# Editing a minibinder against RsfS

Our target is the ribosomal silencing factor RsfS.

Target sequence: MTEMNKNSSQPVQNDTSAGKDKVRSTELARLAISALEDKKAEDVRVIDIEEVSVLADYFIIATGNNRTQVQAMADEVEMRLGKAGAAPRQIEGYQAANWILLDFGDVIIHLFDAQNRLFYDLERIWKDGTQIDPDAL

Starting binder: SSERERRIAELLERREFMKRFLRFLRRWIERLRRAGASEEKIEPLERVYREDEEAFREFEKELERELQ

This is the structural model for those sequences.
Amino acid sequence: MTEMNKNSSQPVQNDTSAGKDKVRSTELARLAISALEDKKAEDVRVIDIEEVSVLADYFIIATGNNRTQVQAMADEVEMRLGKAGAAPRQIEGYQAANWILLDFGDVIIHLFDAQNRLFYDLERIWKDGTQIDPDAL
Amino acid sequence: SSERERRIAELLERREFMKRFLRFLRRWIERLRRAGASEEKIEPLERVYREDEEAFREFEKELERELQ
């Protein structure tokens, strides 16, 4: 029985075991970023929100040029994280693909088509979070 | 005209997008409350929700004028 497969959305409220969960969520975030880059995602943003939200460690936001690319980005993220043992708790908006939400618990991923990315600045929600250079994670 | 019709369709799609965002943020706030998050952590999100709700109402006034 492993403890790491479920700790994603509710840190067992910031005790010492949370350090193990952060290593896992960072690993998942790296895989998601790699998947997005391989699918030529644009404007990939990573925000460490652990200090401002008990629900998750990372918010990832990325842009595709069209709906088909946004779906391909979501498919690749889901596939790679699935191979690493992480199933999404929820996927929203896949069919319309103007905004796809992938909720993996500790890692939350928002994928937009280019038209909608410029109208909504999701970073406003987490402006007190720590912006992470995707290349440094 | 077909240009006006296309503009209206784009506005309607944006309307649904904005509604979905408000729903997402409300759900996120509710999850934080169930998890015992402090008001210090929740209040900034409630402020964003109120600001976006106001922006949505102003957008709906604009859309209504365009549909006229």
């Amino acid at each position: 029985m492993t403890e790491m497969n479920k700790n994603s959305s509710q840190p067992v409220q910031n005790d010492t075991s949370a350090g193990k969960d952060k290593v896992r969520s960072t690993e998942l975030a790296r895989l998601a970023i790699s998947a997005l880059e391989d699918k030529k995602a644009e404007d990939v943003r990573v925000i460490d929100i652990e200090e401002v939200s008990v629900l998750a460690d990372y918010f990832i936001i990325a842009t595709g040029n069209n709906r088909t690319q946004v779906q391909a980005m979501a498919d690749e993220v889901e596939m790679r994280l699935g191979k690493a043992g992480a199933a999404p708790r929820q996927i929203e908006g896949y069919q319309a693909a103007n905004w796809i939400l992938l909720d993996f618990g500790d890692v939350i991923i928002h994928l937009f088509d280019a038209q909608n990315r410029l109208f909504y600045d999701l970073e406003r929600i987490w402006k007190d979070g720590t912006q992470i250079d995707p290349d440094a994670l | 005209s077909s240009e006006r019709e296309r503009r209206i369709a784009e506005l309607l799609e944006r309307r649904e997008f904005m509604k979905r965002f408000l729903r997402f943020l409300r759900r996120w706030i509710e999850r934080l409350r169930r998890a015992g998050a402090s008001e210090e952590k929740i209040e900034p999100l409630e402020r964003v929700y109120r600001e976006d709700e106001e922006a949505f109402r102003e957008f709906e006034k604009e859309l209504e004028r365009e549909l006229q």

Every structure here, and every gain or loss in binding, comes from computation and has not been checked by experiment.

## 1. R20I

We begin in the binder's first helix with R20I, and predicted binding is sharply reduced. The arginine lies against the target's W99 and hydrogen bonds to the backbone of E92 and W99. Isoleucine is shorter and has no side-chain donor, so it plausibly gives up an anchor. With no reliable placement for this variant, we keep the starting design as the current lead.

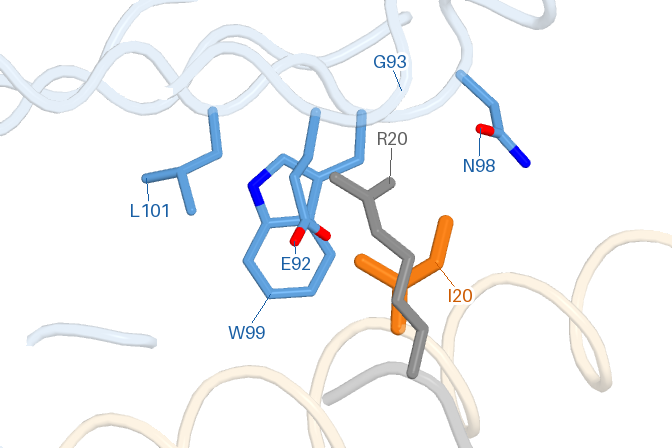
R20I near target E92 and W99, with the old side chain in gray, the new one in orange and target residues in blue. These views use one predicted model apiece and draw its polar contacts as dashes; a bond that most other predictions lack is treated as absent in the text.

## 2. M18L and R20D

Now take M18L with R20D, again in the first helix. By the model, this variant is far less likely to bind, and its position on the target is uncertain. M18 normally touches the target's Y120. Aspartate at 20 would replace arginine's donors with a negative charge near the target's acidic E92. That makes it the natural suspect, though we cannot separate the edits.

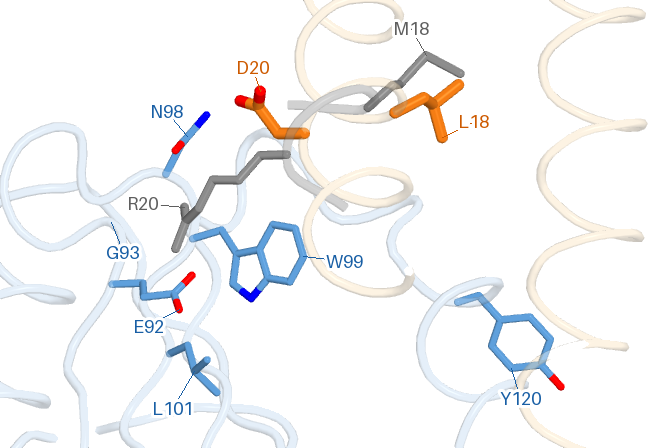
M18L and R20D with target E92, W99 and Y120.

## 3. W28N and D52W

With W28N in the first helix and D52W in the second, predicted binding is reduced. W28 covers a hydrophobic patch formed by the target's L55, F59, I108 and W126, while the small, polar asparagine reaches only L55. At 52, a salt bridge to target R124 gives way to tryptophan resting against D121, L122 and I125.

The binder also shifts, and its R20 and F21 each give up an interaction with target W99. Uncovering the hydrophobic patch could be costly, but either edit may contribute.

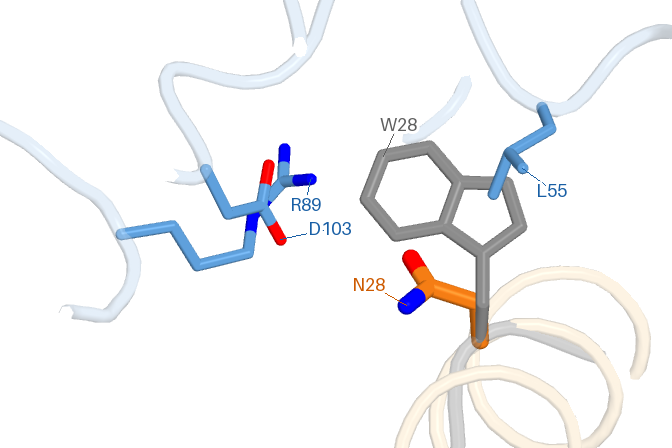
W28N with target L55, R89 and D103, the old binder overlaid on the new pose.

## 4. R27Q

R27Q, in the first helix, leaves predicted binding essentially unchanged. We lose the salt bridge to the target's E92, and glutamine finds no lasting partner. But notice that the binder's R20 now forms a salt bridge with that same glutamate, which may compensate. The current lead stays.

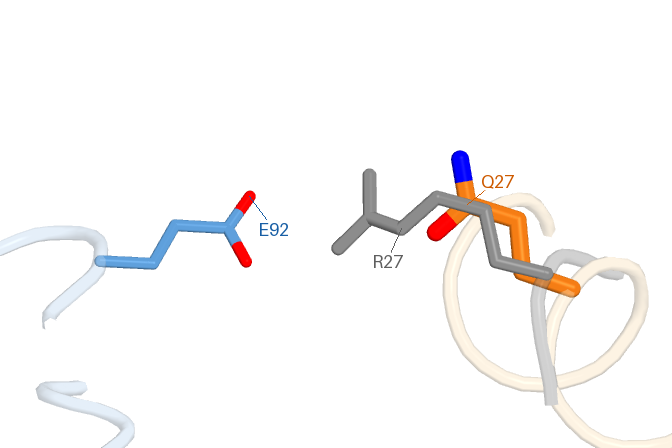
R27Q beside target E92.

## 5. R20F and F21M

Next come the neighbors R20F and F21M, which make the binder less likely to bind, by the model. Phenylalanine at 20 still lies against the target's E92 and W99, but cannot make arginine's hydrogen bonds to their backbone. At 21, the original ring touches target W99, Y120, L122 and I125, and methionine keeps only Y120.

The binder's D52 gains a hydrogen bond to that tyrosine. Still, both edited sites lose something, so this pair cannot tell us which matters more.

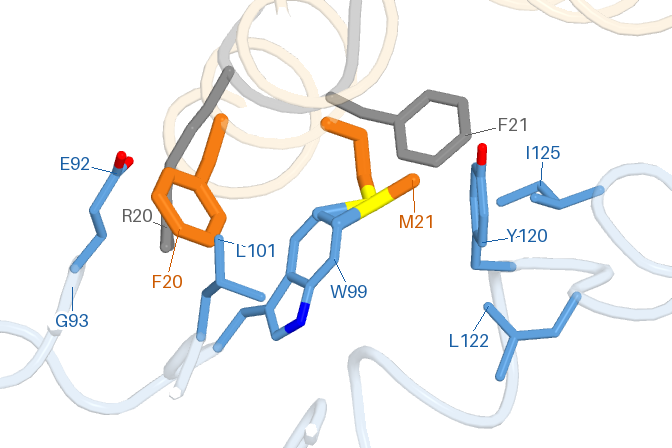
R20F and F21M among target E92, W99, Y120, L122 and I125.

## 6. K41R and D52N

We move to the second helix for K41R and D52N, and predicted binding stays about the same. Arginine does what lysine did, hydrogen bonding to the backbone of the target's E51 and leaning on V52. Asparagine loses the salt bridge to target R124 and only grazes D121.

Elsewhere, binder R20 pairs with target E92, and binder V48 meets target I125. The bridge from 52 seems dispensable in this setting, but neither edit is carried forward.

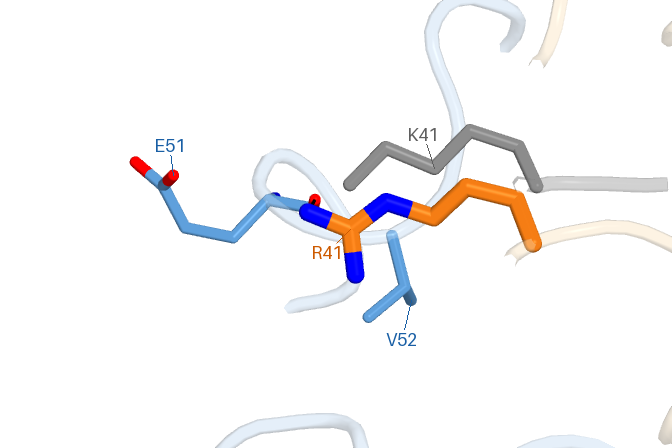
K41R beside target E51 and V52.

## 7. R31I and D52Y

What about R31I with D52Y, one edit in each helix? Predicted binding is greatly reduced. R31 touches the target's L55 and forms a salt bridge with D103, though it also sits near the like-charged R89. D52 pairs with target R124.

Neither replacement can make a salt bridge, and tyrosine adds bulk. Either change might matter, but the model offers no dependable arrangement in which to inspect them.

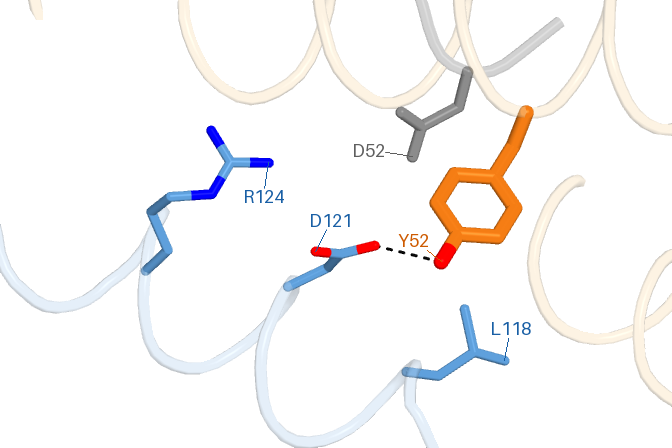
D52Y with target L118, D121 and R124.

## 8. F17W and M18W

F17W and M18W enlarge adjacent side chains in the first helix, and the model finds binding less likely. F17 fits among the target's W99, F112, N116 and Y120. Tryptophan keeps W99 and Y120 and reaches N98, but loses F112 and N116. The new W18 touches target F119 and has a backbone hydrogen bond with Y120.

New contacts, then, need not mean a better design. Perhaps phenylalanine simply fits its site better, although the pair does not isolate that effect.

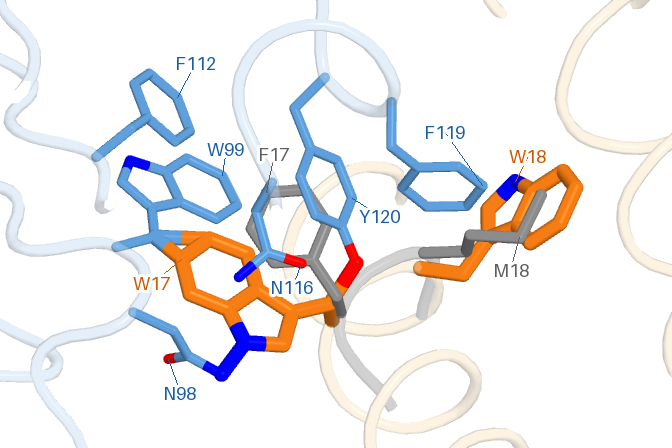
F17W and M18W with target N98, W99, F112, N116, F119 and Y120.

## 9. F24Y and R33K

With F24Y and R33K, both in the first helix, predicted binding is improved. Tyrosine keeps the ring against the target's W99, L101 and H110, loses F59, and adds a hydrogen bond to H110. Binder R20 also gains a salt bridge to target E92.

Position 33 has no persistent contact with the target as either arginine or lysine. The tyrosine hydroxyl is therefore an attractive explanation, though it is not tested alone. Both edits go into the current lead.

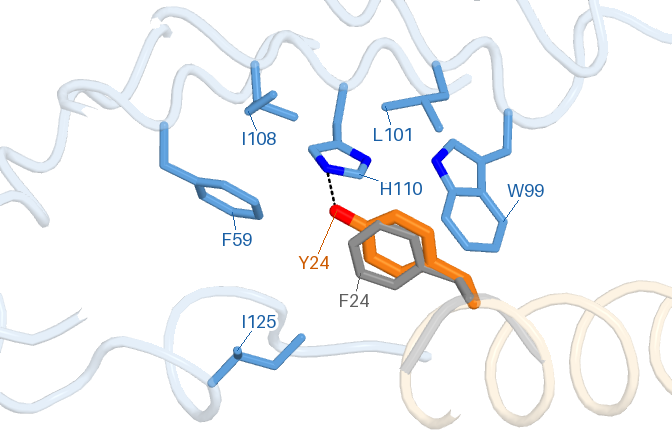
F24Y among target F59, W99, L101 and H110.

## 10. R20M and A35S

On that background we try R20M and A35S in the first helix. Predicted binding is heavily reduced, and the model cannot settle where the binder sits. A35 only brushes the target's V54 and L55. R20, by contrast, supplies the salt bridge to target E92 and the hydrogen bonds to the backbone of E92 and W99.

Methionine offers length without that polar chemistry. Serine may contribute, but the result fits our earlier replacements of R20, and we keep the current lead.

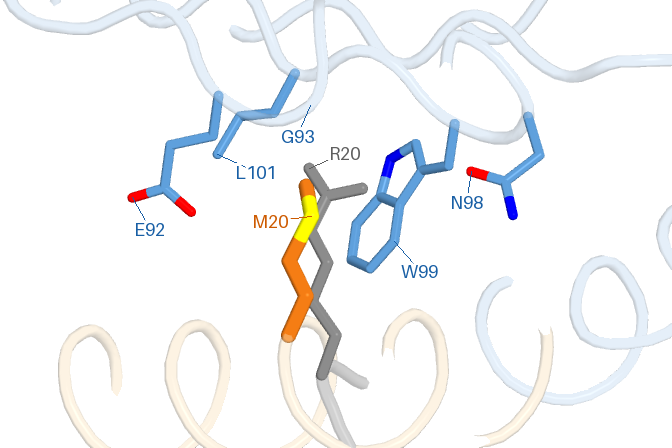
R20M near target E92 and W99.

## 11. L32M and L45I

Here we pair L32M in the first helix with L45I in the second. This variant is more likely to bind, by the model. Methionine retains the target's S53 and L55 and extends to W126, while isoleucine touches I125 and W126 just as leucine did.

Around them, binder F17 gains target N98, W28 gains S53 and A37 gains V54, while F21 loses I125. Reshaped hydrophobic side chains may seat the helices better, but neither edit earns the credit alone. We carry both forward.

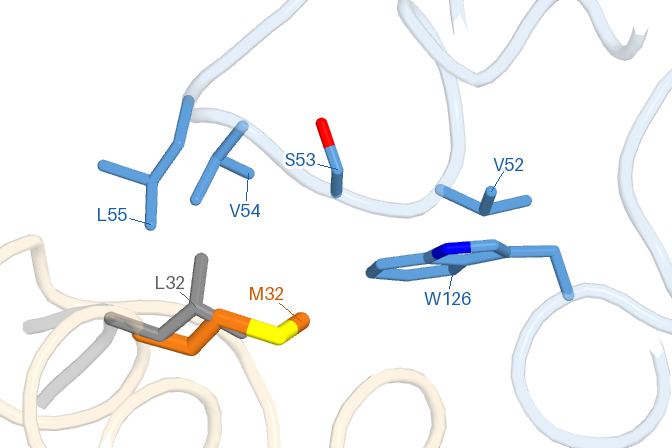
L32M with target S53, L55 and W126.

## 12. R27I and I45D

R27I and I45D, one in each helix, leave predicted binding much reduced. Neither new side chain holds on to the target: we lose the salt bridge from 27 to E92 and the contact from 45 to I125 and W126. The binder shifts, and its F17, W28 and M32 lose their recently gained contacts.

Recall that R27Q removed the same bridge with little effect. That points, without proof, toward the cost of putting a charge where a hydrophobic side chain met a hydrophobic surface.

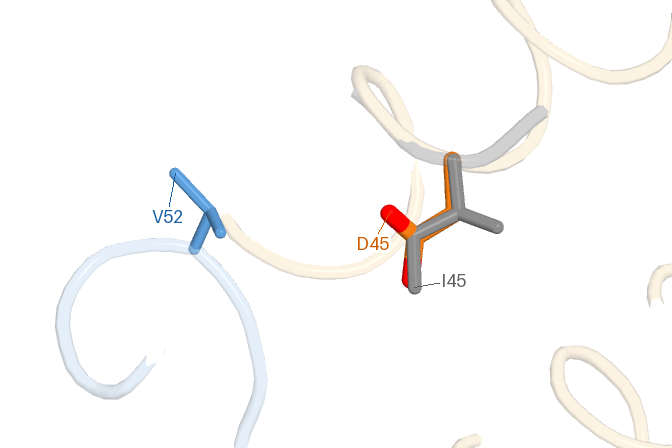
I45D with target V52, the old binder overlaid on the new pose.

## 13. E51Q

For E51Q, in the binder's second helix, predicted binding is roughly unchanged. The salt bridge to the target's R124 becomes a hydrogen bond. A neutral polar partner appears sufficient here, perhaps because binder D52 still supplies a negative charge nearby. The current lead keeps its glutamate.

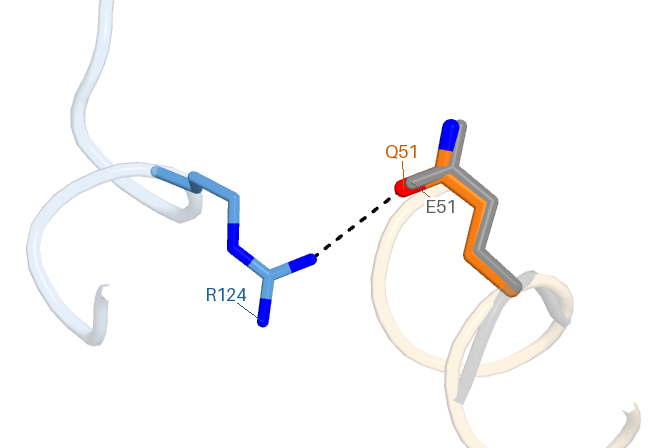
Binder edit E51Q beside target R124.

## 14. L25Y

L25Y, back in the first helix, makes binding less likely in the model. Both leucine and tyrosine rest against the target's I125, so the contacts do not explain the result. The larger ring or its hydroxyl may suit the space poorly, and we retain leucine.

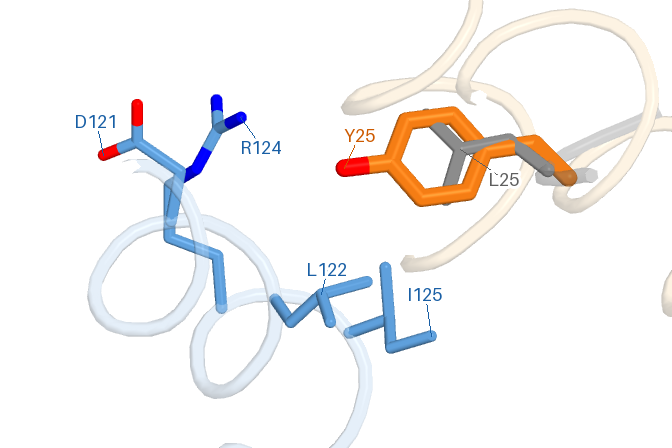
L25Y with target L122, R124 and I125.

## 15. E13T and D52N

Combine E13T in the first helix with D52N in the second, and predicted binding is about level with the current lead. Threonine loses the salt bridge to the target's R67. Asparagine trades the bridge to target R124 for hydrogen bonds to R117 and D121, and binder V48 also reaches D121.

Either these charge pairs contribute little or the new contacts offset their loss. We adopt neither edit.

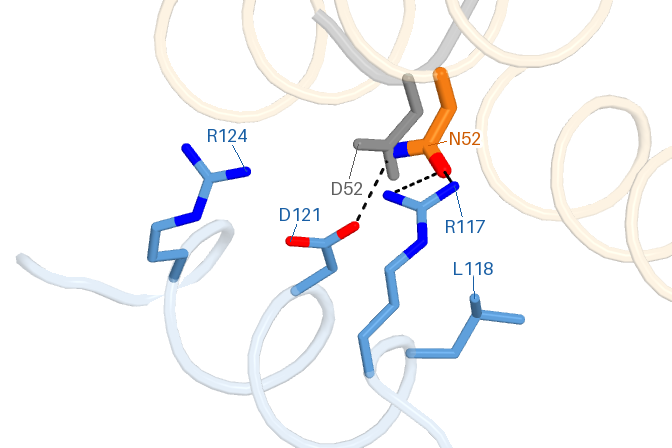
D52N with target R117, D121 and R124.

## 16. F21M

We return to F21M in the first helix, this time alone, and predicted binding is improved. In the current lead, phenylalanine touches the target's W99 and L122. Methionine keeps both and adds F112 and Y120, perhaps because a flexible chain fits more easily between aromatic rings. Binder F17 and M18 gain target F119, and D52 hydrogen bonds to Y120, while F17 loses N98 and M32 loses W126.

Earlier, this edit appeared in a variant with reduced predicted binding. That casts suspicion on its partner there, R20F, although the background has also changed. We keep F21M.

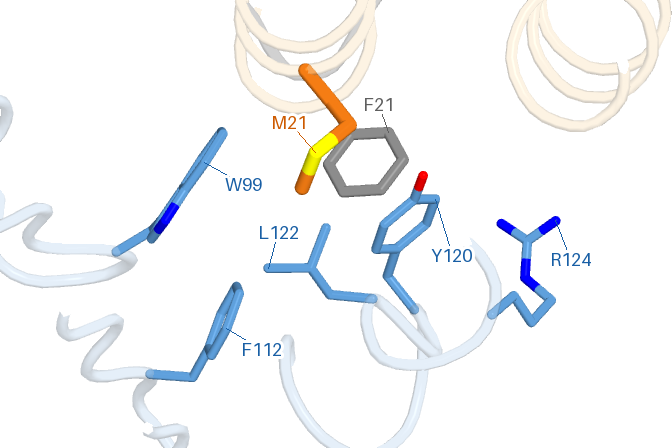
F21M among target W99, F112, Y120 and L122.

## What RsfS asks of a binder

Our best design carries F21M, F24Y, L32M, R33K and L45I. Its predicted binding is greatly improved over the start, and the model is confident about the interface.

Final binder: SSERERRIAELLERREFMKRMLRYLRRWIERMKRAGASEEKIEPIERVYREDEEAFREFEKELERELQ

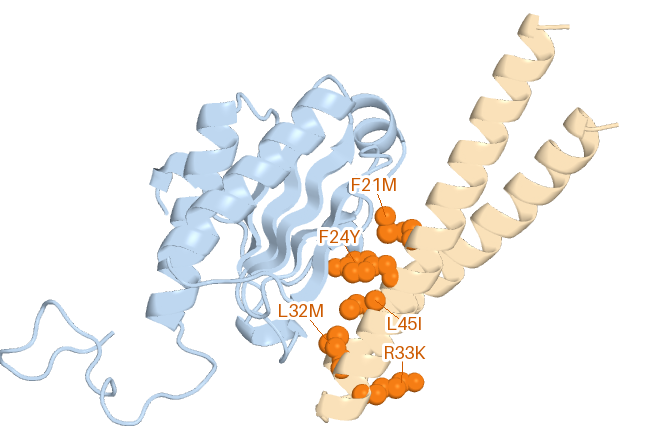
The final complex, with the target in pale blue, the binder in pale orange and side chains changed from the start as orange spheres.

The predictions favor a largely hydrophobic face with well-placed polar groups. Binder F17 and the flexible M21 meet the target's aromatic W99, F112 and Y120, and Y24 adds a hydrogen bond to H110. Arginine is preferred at binder position 20, where it bonds to the backbone of target E92 and W99; every variant that replaces it has reduced predicted binding.

Farther along, the favored designs keep leucine at 25 against target I125, tryptophan at 28 and methionine at 32 against L55, and an aliphatic side chain at 45 against W126. Several of these preferences come from paired edits and remain tentative. The salt bridges from binder positions 13, 27, 51 and 52 look more negotiable, since each can give way to a neutral polar residue with little predicted change.

What should we avoid? The predictions argue against replacing binder R20 or putting tyrosine at 25. With less certainty, they also discourage paired tryptophans at 17 and 18, a small polar residue at 28, a charge at 45, and the loss of R31 together with an aromatic ring at 52.